# Mutating a minibinder against a probable Fe(2+)-trafficking protein

The binder covers a surface of the target, a probable Fe(2+)-trafficking protein, where helices meet their neighbouring loops. Aromatic and aliphatic side chains lie there among prolines, glutamines and charged groups. The binder is a helical protein of 90 residues.

Target sequence: MAHNVFCARYKQEMEGLDEPPFDSDFGHKIYNNVSKRAWGEWIEHQKMLLNEYRLQPWTPQAQEFLVEQMNQYFFGEGAQLPKEYVPPSPR

Starting binder: SLSEEEIYEVFKKIYEVVEEKAEAAAGDPELVEFYDDIANELFYLQYEILENDPGITLDELLDRLRDYFRGEDPEKVDAFVEKLRRRLMQ

The two are predicted to dock like this:
């Protein structure tokens, strides 16, 4: 059964995911607010971040970093400067 | 009965097995894709476990992993889980 959401990234009604991508408050937030298309684009973006920053994904640092990046990707405003303006990563 | 720190170490070993298997699968595009899919999803499984069940046992973690990849080829999933069990349980 199709699940439609008002996609936070595209700012319009779109087909959502078939189920939450993970079972947590944040995973349900994504399920309710992020389109299947935007999720797929994030997965490619996540691969780029892991490669660019040479992150080891199991580490507490990578877990925290990628969750923060995911939140900004879907729900952040591109023009706003968050308190942490630059990730501490590559250089 | 794994601690939070033990969960990080278990997932470190799981990712090491994935990398090892992906390297061994060079020349078999379907198998390379299988392990790439596994690697992409491991992050979210780990996050989910840390959020919901930080007291998980190793056996429960492996059962959860098997369930998480239920849509994949069951023979490949079984082979992967068997390799993990040997690596993690000695």
């Amino acid at each position: 059964m199709a699940h439609n959401v008002f996609c936070a990234r595209y700012k319009q009604e779109m087909e959502g995911l078939d189920e939450p991508p993970f079972d947590s408050d944040f995973g349900h937030k994504i399920y309710n607010n992020v389109s299947k298309r935007a999720w797929g684009e994030w997965i490619e973006h996540q691969k780029m971040l892991l490669n660019e920053y040479r992150l080891q994904p199991w580490t507490p640092q990578a877990q925290e970093f990628l969750v923060e990046q995911m939140n900004q990707y879907f729900f952040g405003e591109g023009a706003q400067l968050p308190k942490e303006y630059v990730p501490p990563s590559p250089r | 009965s794994l601690s939070e720190e033990e969960i990080y170490e278990v997932f470190k070993k799981i990712y090491e097995v994935v990398e090892e298997k992906a390297e061994a699968a060079a020349g078999d595009p379907e198998l390379v894709e299988f392990y790439d899919d596994i690697a992409n999803e491991l992050f979210y499984l780990q996050y989910e476990i840390l959020e919901n069940d930080p007291g998980i046992t190793l056996d429960e973690l492996l059962d959860r992993l098997r369930d998480y990849f239920r849509g994949e080829d069951p023979e490949k999933v079984d082979a992967f889980v068997e390799k993990l069990r040997r690596r993690l349980m000695q």

All structures and binding outcomes here are computed predictions, and none comes from a laboratory measurement. Each candidate is made from the reference, the best design so far, and compared with it.

## E82A

Problem: Binder E82, in helix 4, has no lasting contact with the target. If E82A goes into the binder, is the complex predicted to be more or less stable?

Solution: About equally stable. Alanine makes no lasting contact either, so the position probably lies too far from the interface to matter. The starting design remains the reference.

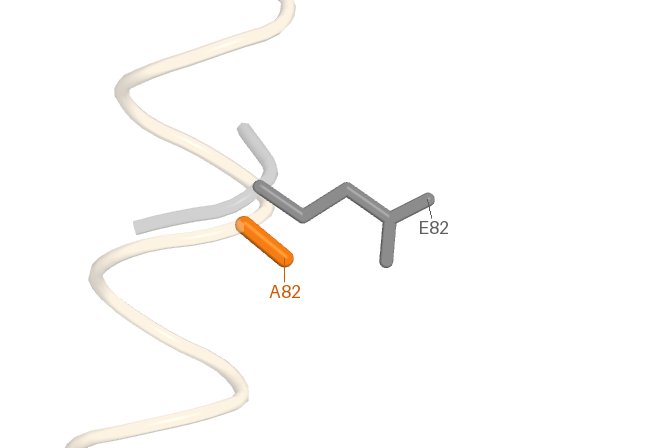
Close-up of E82A, with the old side chain gray and the new one orange; target residues, blue in these close-ups, are too distant to appear here. The close-ups each come from a single predicted structure, whose polar contacts are dashed; the text goes by what most predictions agree on, which may be fewer bonds.

## N40D

Problem: Binder N40, in helix 2, only grazes target K47. How is N40D predicted to change binding?

Solution: It boosts predicted binding. D40 rests against target I43 and forms a salt bridge with K47, while binder D36 gives up its own bridge to that lysine. A close approach of like charges, binder E48 and target D23, also disappears. Closer engagement of the target's I43 and K47 likely explains the gain. N40D is carried forward.

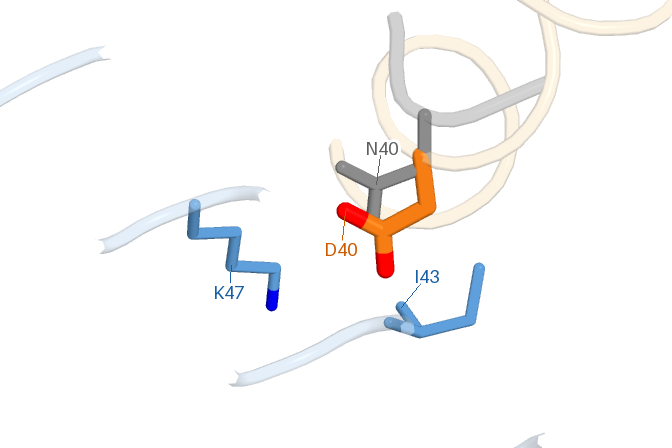
N40D beside target I43 and K47.

## Y8L/Y44F

Problem: Binder Y8, in helix 1, lies against target T59 and P60. Binder Y44, in helix 2, nestles among target F22, W39, I43, Q46 and M70 and hydrogen-bonds to W42 and Q46. Is Y8L/Y44F a weaker or stronger partner for the target?

Solution: Weaker, the prediction suggests, and both mutations are dropped. L8 keeps target P60 but loses T59. F44 retains most of the packing but, lacking a hydroxyl, loses the hydrogen bonds. Either loss could be responsible, since the mutations come together.

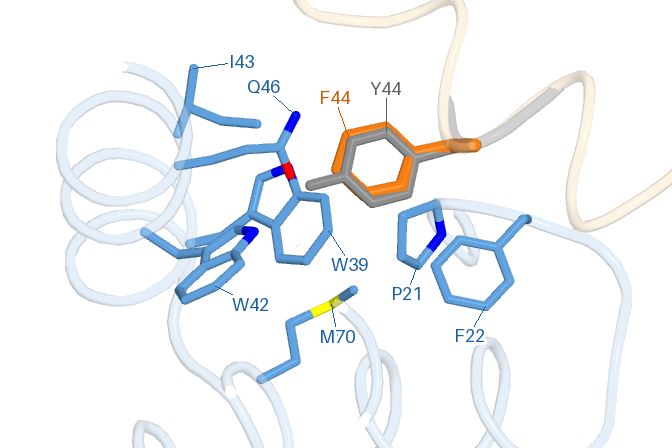
Y44F among target P21, F22, W39, W42, I43, Q46 and M70.

## Y44Q

Problem: Binder Y44 offers its ring to a largely hydrophobic pocket and its hydroxyl to target W42 and Q46. With Y44Q alone, would the modelled complex be more or less stable?

Solution: Less stable, so tyrosine stays. Q44 touches only target F22 and W39 and makes none of the tyrosine's hydrogen bonds. Binder F43 picks up target M70, but binder E48 loses its bond to the backbone of target D23. Glutamine is probably too slim and polar to fill this pocket.

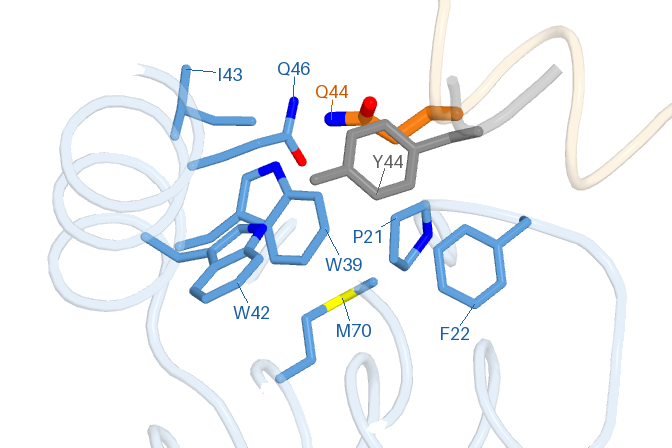
Y44Q with target F22, W39, W42, I43, Q46 and M70 around it.

## E41D

Problem: Binder E41, in helix 2, brushes target I43. What does E41D do to predicted binding?

Solution: It leaves binding as is, and the reference stands. The shorter aspartate keeps the negative charge but has no steady target contact, which suggests that the glancing touch contributes little.

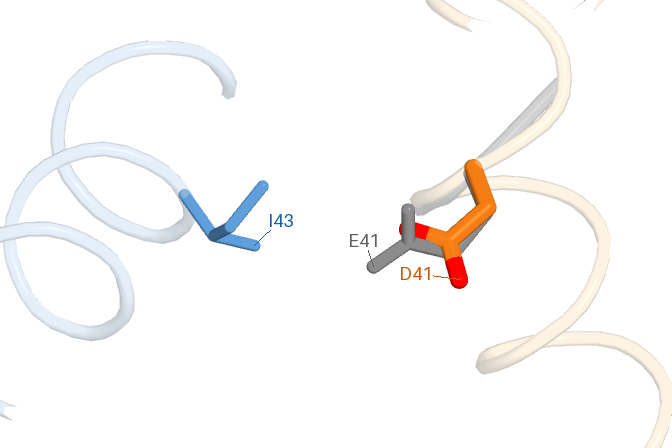
E41D near target I43.

## Y47L/Y68F

Problem: Binder Y47, in helix 2, leans on target F22 and V67, while binder Y68, in helix 3, hydrogen-bonds to the backbone of target P21. Is Y47L/Y68F predicted to be a weaker or stronger partner?

Solution: Apparently neither, and the pair is not kept. L47 holds on to target F22 and V67 and adds Q63, and binder E51 settles against target S24. F68 loses the hydrogen bond and only skims target P21. Leucine may be an adequate hydrophobic substitute, though a gain at one site could also mask a loss at the other.

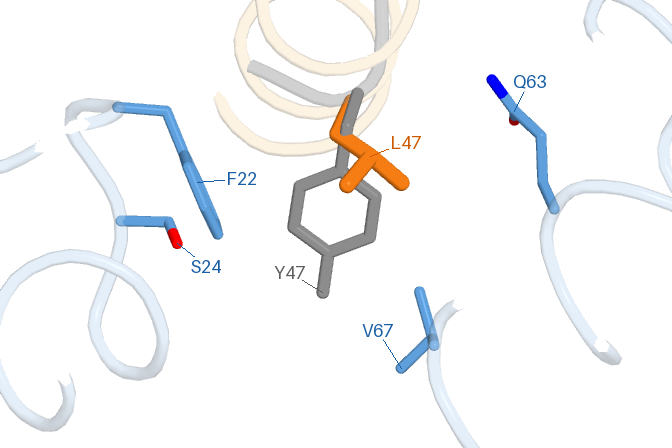
Y47L with target F22, S24, Q63 and V67.

## D40P

Problem: Binder D40 touches target I43 and pairs with the charge of K47. If D40P goes into helix 2, is the complex expected to be more or less stable?

Solution: About equally stable. P40 sits against target I43 and K47, and its backbone hydrogen-bonds to target Q46. These contacts seem to make up for the salt bridge, so a close fit to this patch may be achieved with or without a charge. The reference keeps D40.

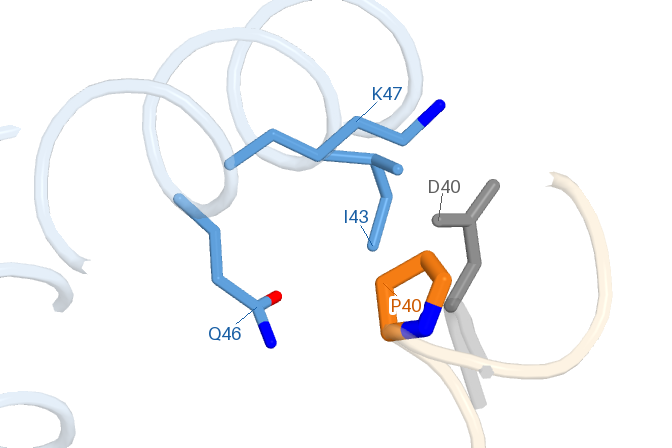
D40P beside target I43, Q46 and K47.

## Y47H

Problem: The ring of binder Y47 meets target F22 and V67. Briefly, how does Y47H change computed binding?

Solution: It leaves it much the same, and Y47 stays. Histidine reaches the same target residues, while binder F43 gains contact with target A62 and binder L50 with target Q63. A smaller, more polar ring appears sufficient here.

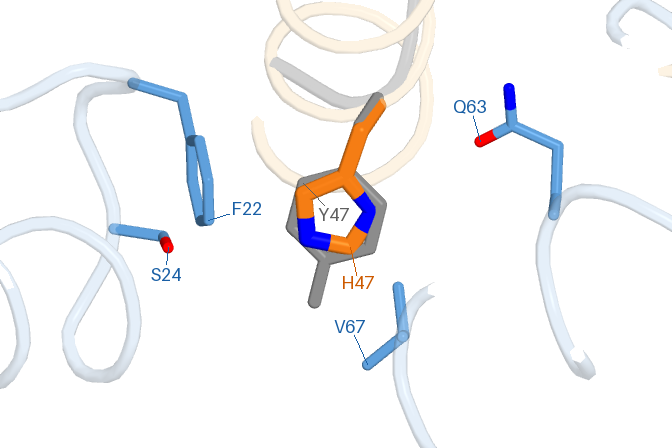
Y47H with target F22, S24, Q63 and V67.

## Y15V

Problem: Binder Y15, in helix 1, lies against P57 and W58 in a target loop. Is the Y15V candidate a weaker or stronger partner?

Solution: Far weaker, by prediction, and it is discarded. V15 still touches target W58 but no longer reaches P57. Aromatic rings pack well against proline, and a short, branched valine probably cannot cover the loop in the same way.

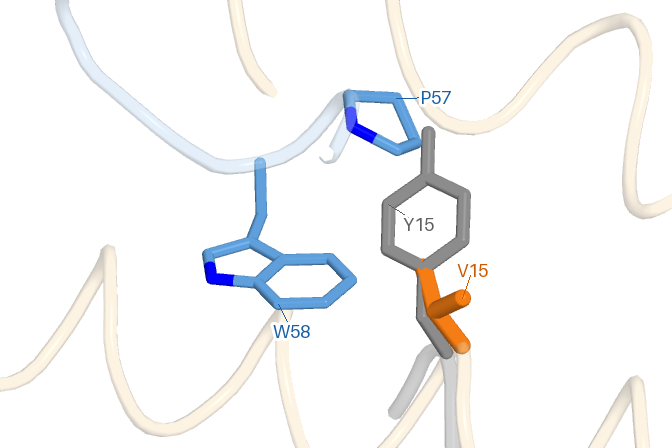
Y15V next to target P57 and W58.

## F11M

Problem: Binder F11, in helix 1, makes only faint contact with target W58. Would F11M make the predicted complex more or less stable?

Solution: Less stable, so F11 is retained. Methionine touches target W58 just as faintly, but nearby contacts shift. Binder Q46 stops packing against target W58 and Q63, and its hydrogen bond moves from the backbone of W58 to that of P57. Binder Y8 gains target W58, and binder Y47 gains target Q63. The phenylalanine may act indirectly, holding its neighbours in place.

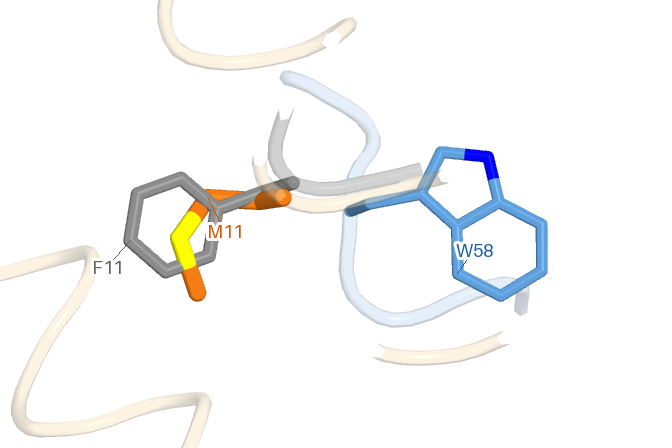
F11M near target W58.

## E41D/Y47I

Problem: Binder E41 grazes target I43, and binder Y47 rests on target F22 and V67. How is E41D/Y47I expected to change binding?

Solution: It erodes predicted binding, and neither mutation is kept. D41 has no steady contact, I47 keeps target F22 but loses V67, and binder F43 gains target P57. Because E41D alone is neutral, Y47I is the likelier cause. Isoleucine branches next to the backbone and may fit this site less well than tyrosine, histidine or leucine.

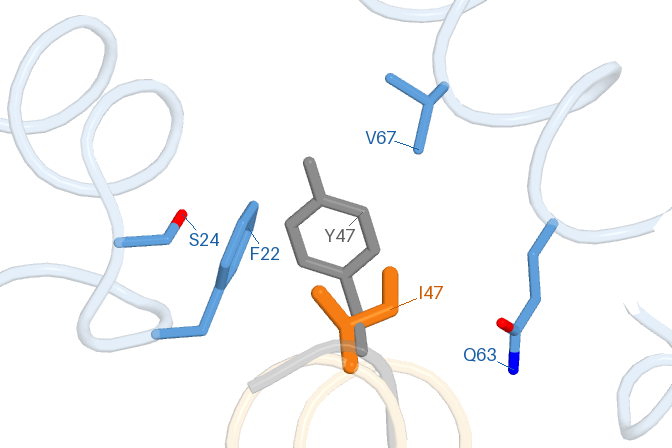
Y47I with target F22, S24, Q63 and V67.

## A24E/L65V

Problem: Binder A24, in helix 1, and L65, in helix 3, have no persistent target contact. Is A24E/L65V modelled as a weaker or stronger partner?

Solution: Neither, it appears. E24 and V65 also stay clear of the target, which is probably why the added charge and smaller side chain make little difference. The reference is unchanged.

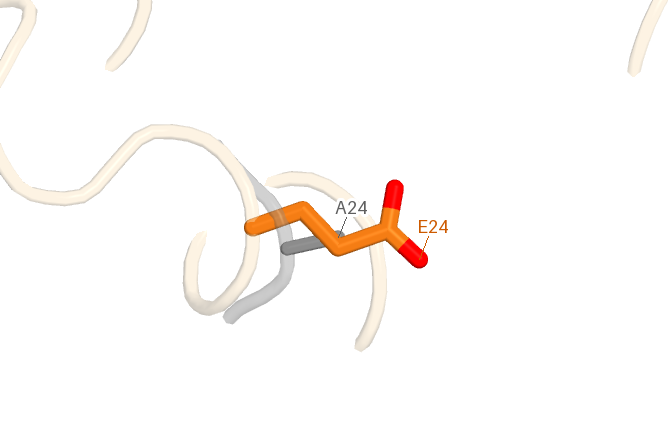
A24E, with no target residue near enough to draw.

## K12V

Problem: Binder K12, in helix 1, lies against target W58. With K12V, is the computed complex more or less stable?

Solution: Much less stable, and lysine stays. V12 still touches target W58, so the contacts alone do not explain the drop. Possibly lysine's long chain and positive charge suit the tryptophan ring, or valine's branching sits poorly in the helix.

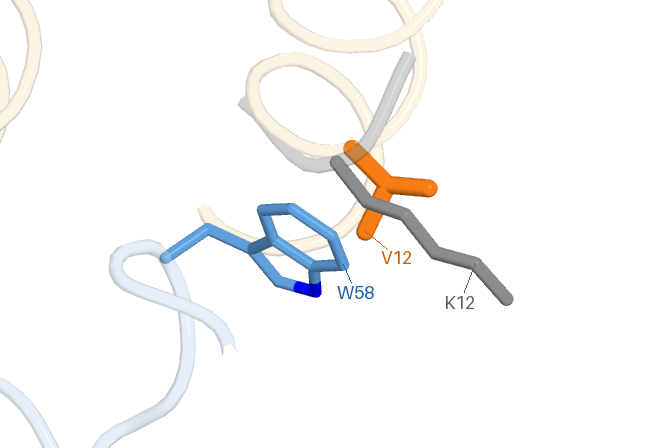
K12V beside target W58.

## K12I

Problem: K12I puts a larger hydrophobic side chain than valine where binder K12 meets target W58. What does it do to predicted binding?

Solution: It erodes it severely and is set aside. I12 keeps contact with target W58, while binder Q46 loses its hydrogen bond to target Q63. Isoleucine and valine are both uncharged and branched near the backbone, so either feature could underlie their shared result.

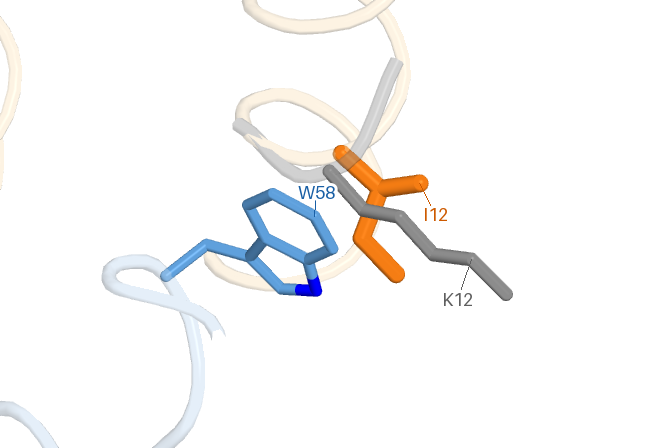
K12I beside target W58.

## F43S

Problem: Binder F43, in helix 2, presses against target Q63, L66 and V67. Is F43S expected to be a weaker or stronger partner?

Solution: Apparently neither, so the reference keeps F43. Serine gives up that packing, and binder Y44 and Y47 lose target I43 and V67, respectively. In exchange, the backbone of S43 hydrogen-bonds to target Q63, and that of binder D40 to target Q46. The small residue may let the helix settle differently, with polar contacts offsetting the hydrophobic ones lost.

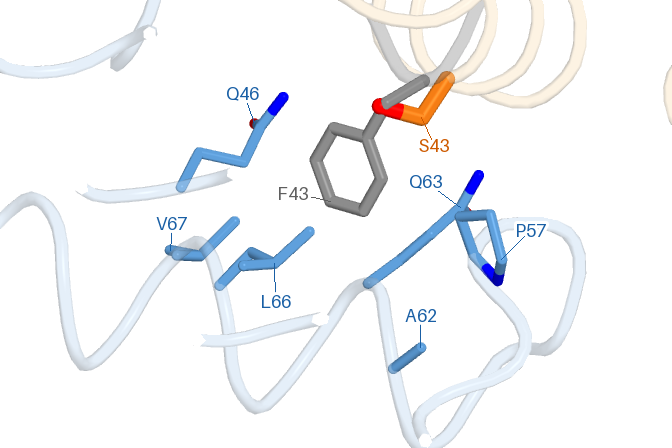
F43S among target Q46, P57, A62, Q63, L66 and V67.

## Y15K

Problem: Binder Y15 spans target P57 and W58. If Y15K brings in a long, charged side chain, would the modelled complex be more or less stable?

Solution: Far less stable, and Y15 remains. Like valine, lysine keeps target W58 and loses P57. Binder Q46 shifts its hydrogen bond from the backbone of target W58 to that of P57 and stops packing against Q63, while binder Y8 gains contact with target W58 and a hydrogen bond to Q63. Length alone seems no substitute for a broad ring.

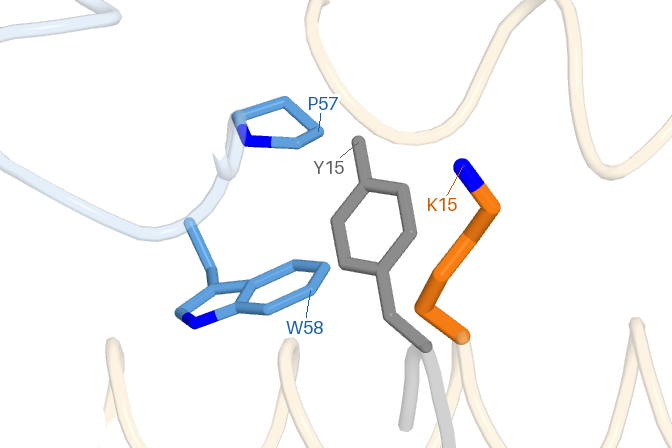
Y15K next to target P57 and W58.

## Q46L

Problem: Binder Q46, in helix 2, fits against target W58 and Q63, hydrogen-bonding to Q63 and to the backbone of W58. In short, how does Q46L change predicted binding?

Solution: It erodes it, so glutamine is kept. Leucine preserves the packing, but its side chain cannot form hydrogen bonds. A new bond from the backbone of binder F43 to target Q63 apparently falls short of replacing those made by the amide.

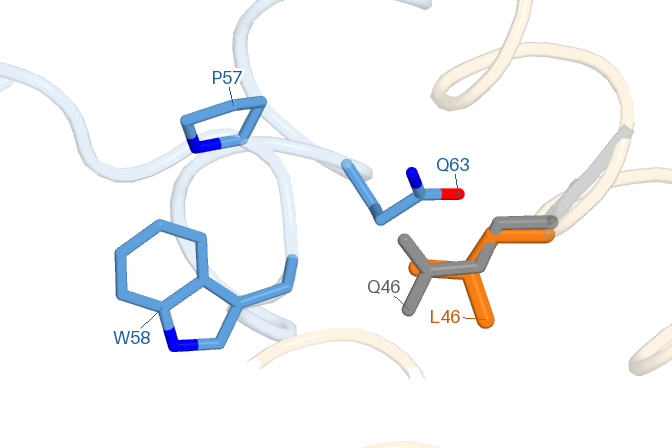
Binder Q46L with target P57, W58 and Q63.

## A39W

Problem: Binder A39, in helix 2, makes no lasting contact with the target. Is the A39W candidate a weaker or stronger partner?

Solution: Stronger, the prediction suggests. The binder's new tryptophan reaches target P57, probably covering nonpolar surface that alanine is too short to touch. A39W joins N40D in the reference.

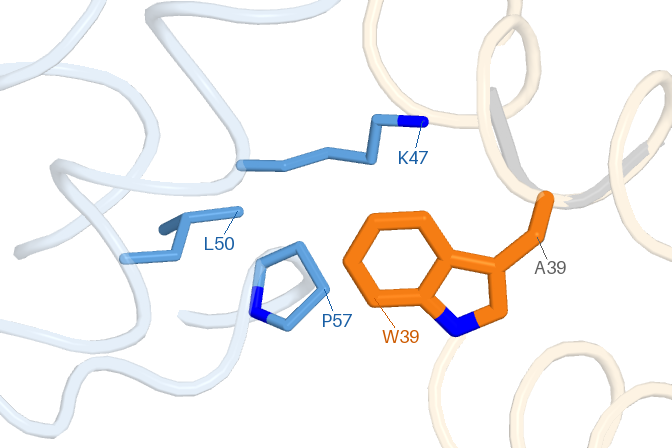
Binder A39W with target K47, L50 and P57.

## E51I/F69L

Problem: Binder E51, in helix 2, skims target S24, and binder F69, in helix 3, has no steady target contact. If E51I/F69L goes in, is the predicted complex more or less stable?

Solution: More stable, and both mutations are carried forward. I51 rests against target E84, while L69 stays off the interface. Binder E48 loses contact with target F22 and comes close to the like charge of D23. Replacing an acid near target E84 with a nonpolar side chain plausibly helps, but an effect of F69L within the binder cannot be separated from it.

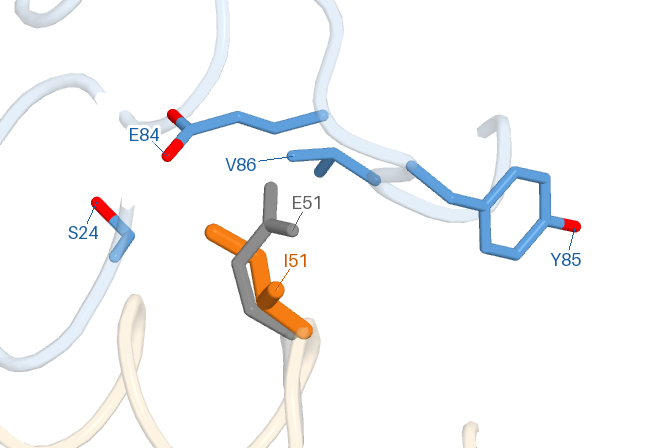
E51I, with the old binder laid onto the new pose, near target S24, E84, Y85 and V86.

## The design with A39W/N40D/E51I/F69L

The best design overall carries A39W/N40D/E51I/F69L. It is predicted to be a far better partner than the starting binder, and its interface is modelled with confidence.

Final binder: SLSEEEIYEVFKKIYEVVEEKAEAAAGDPELVEFYDDIWDELFYLQYEILINDPGITLDELLDRLRDYLRGEDPEKVDAFVEKLRRRLMQ

In this complex, binder W39 touches target K47 as well as P57, binder Y47 hydrogen-bonds to target E84, and binder R70 forms a salt bridge with target E19. Like charges lie close together at binder D40 and target E44, and at binder E48 and target D23.

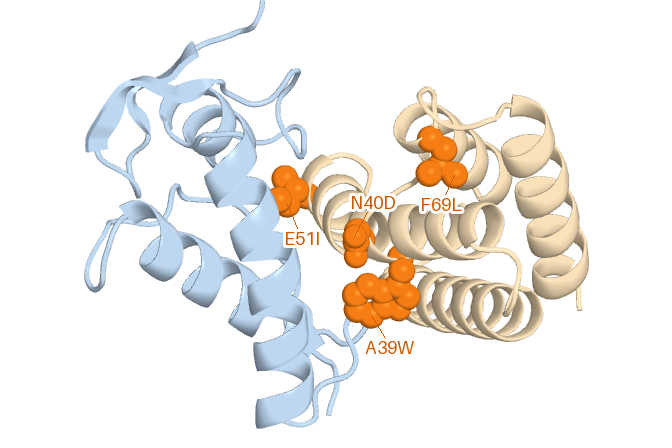
The whole final complex, with the target pale blue, the binder pale orange and side chains that differ from the start as orange spheres.

## What this target wants from a binder

The predictions favor, above all, a close fit around the target's P57 and W58. Binder K12 and Y15 are the most sensitive positions tried, with a long, charged lysine preferred at one and an aromatic ring at the other. Binder Q46 adds a hydrogen-bonding amide, F11 seems to support its neighbours, and a tryptophan at position 39 extends the cover over the proline.

Along binder helix 2, they favor tyrosine at position 44 for the pocket around target F22, W39 and M70, and a residue at 40 that engages target I43 and K47, as aspartate and proline both do. Binder position 47 accepts tyrosine or histidine, or leucine alongside Y68F, and position 43 tolerates serine. Isoleucine at 51 is favored in combination with leucine at 69.

The binder changes that the predictions argue against are valine or isoleucine at 12, valine or lysine at 15, methionine at 11, glutamine at 44, leucine at 46, the Y8L/Y44F pair and probably isoleucine at 47.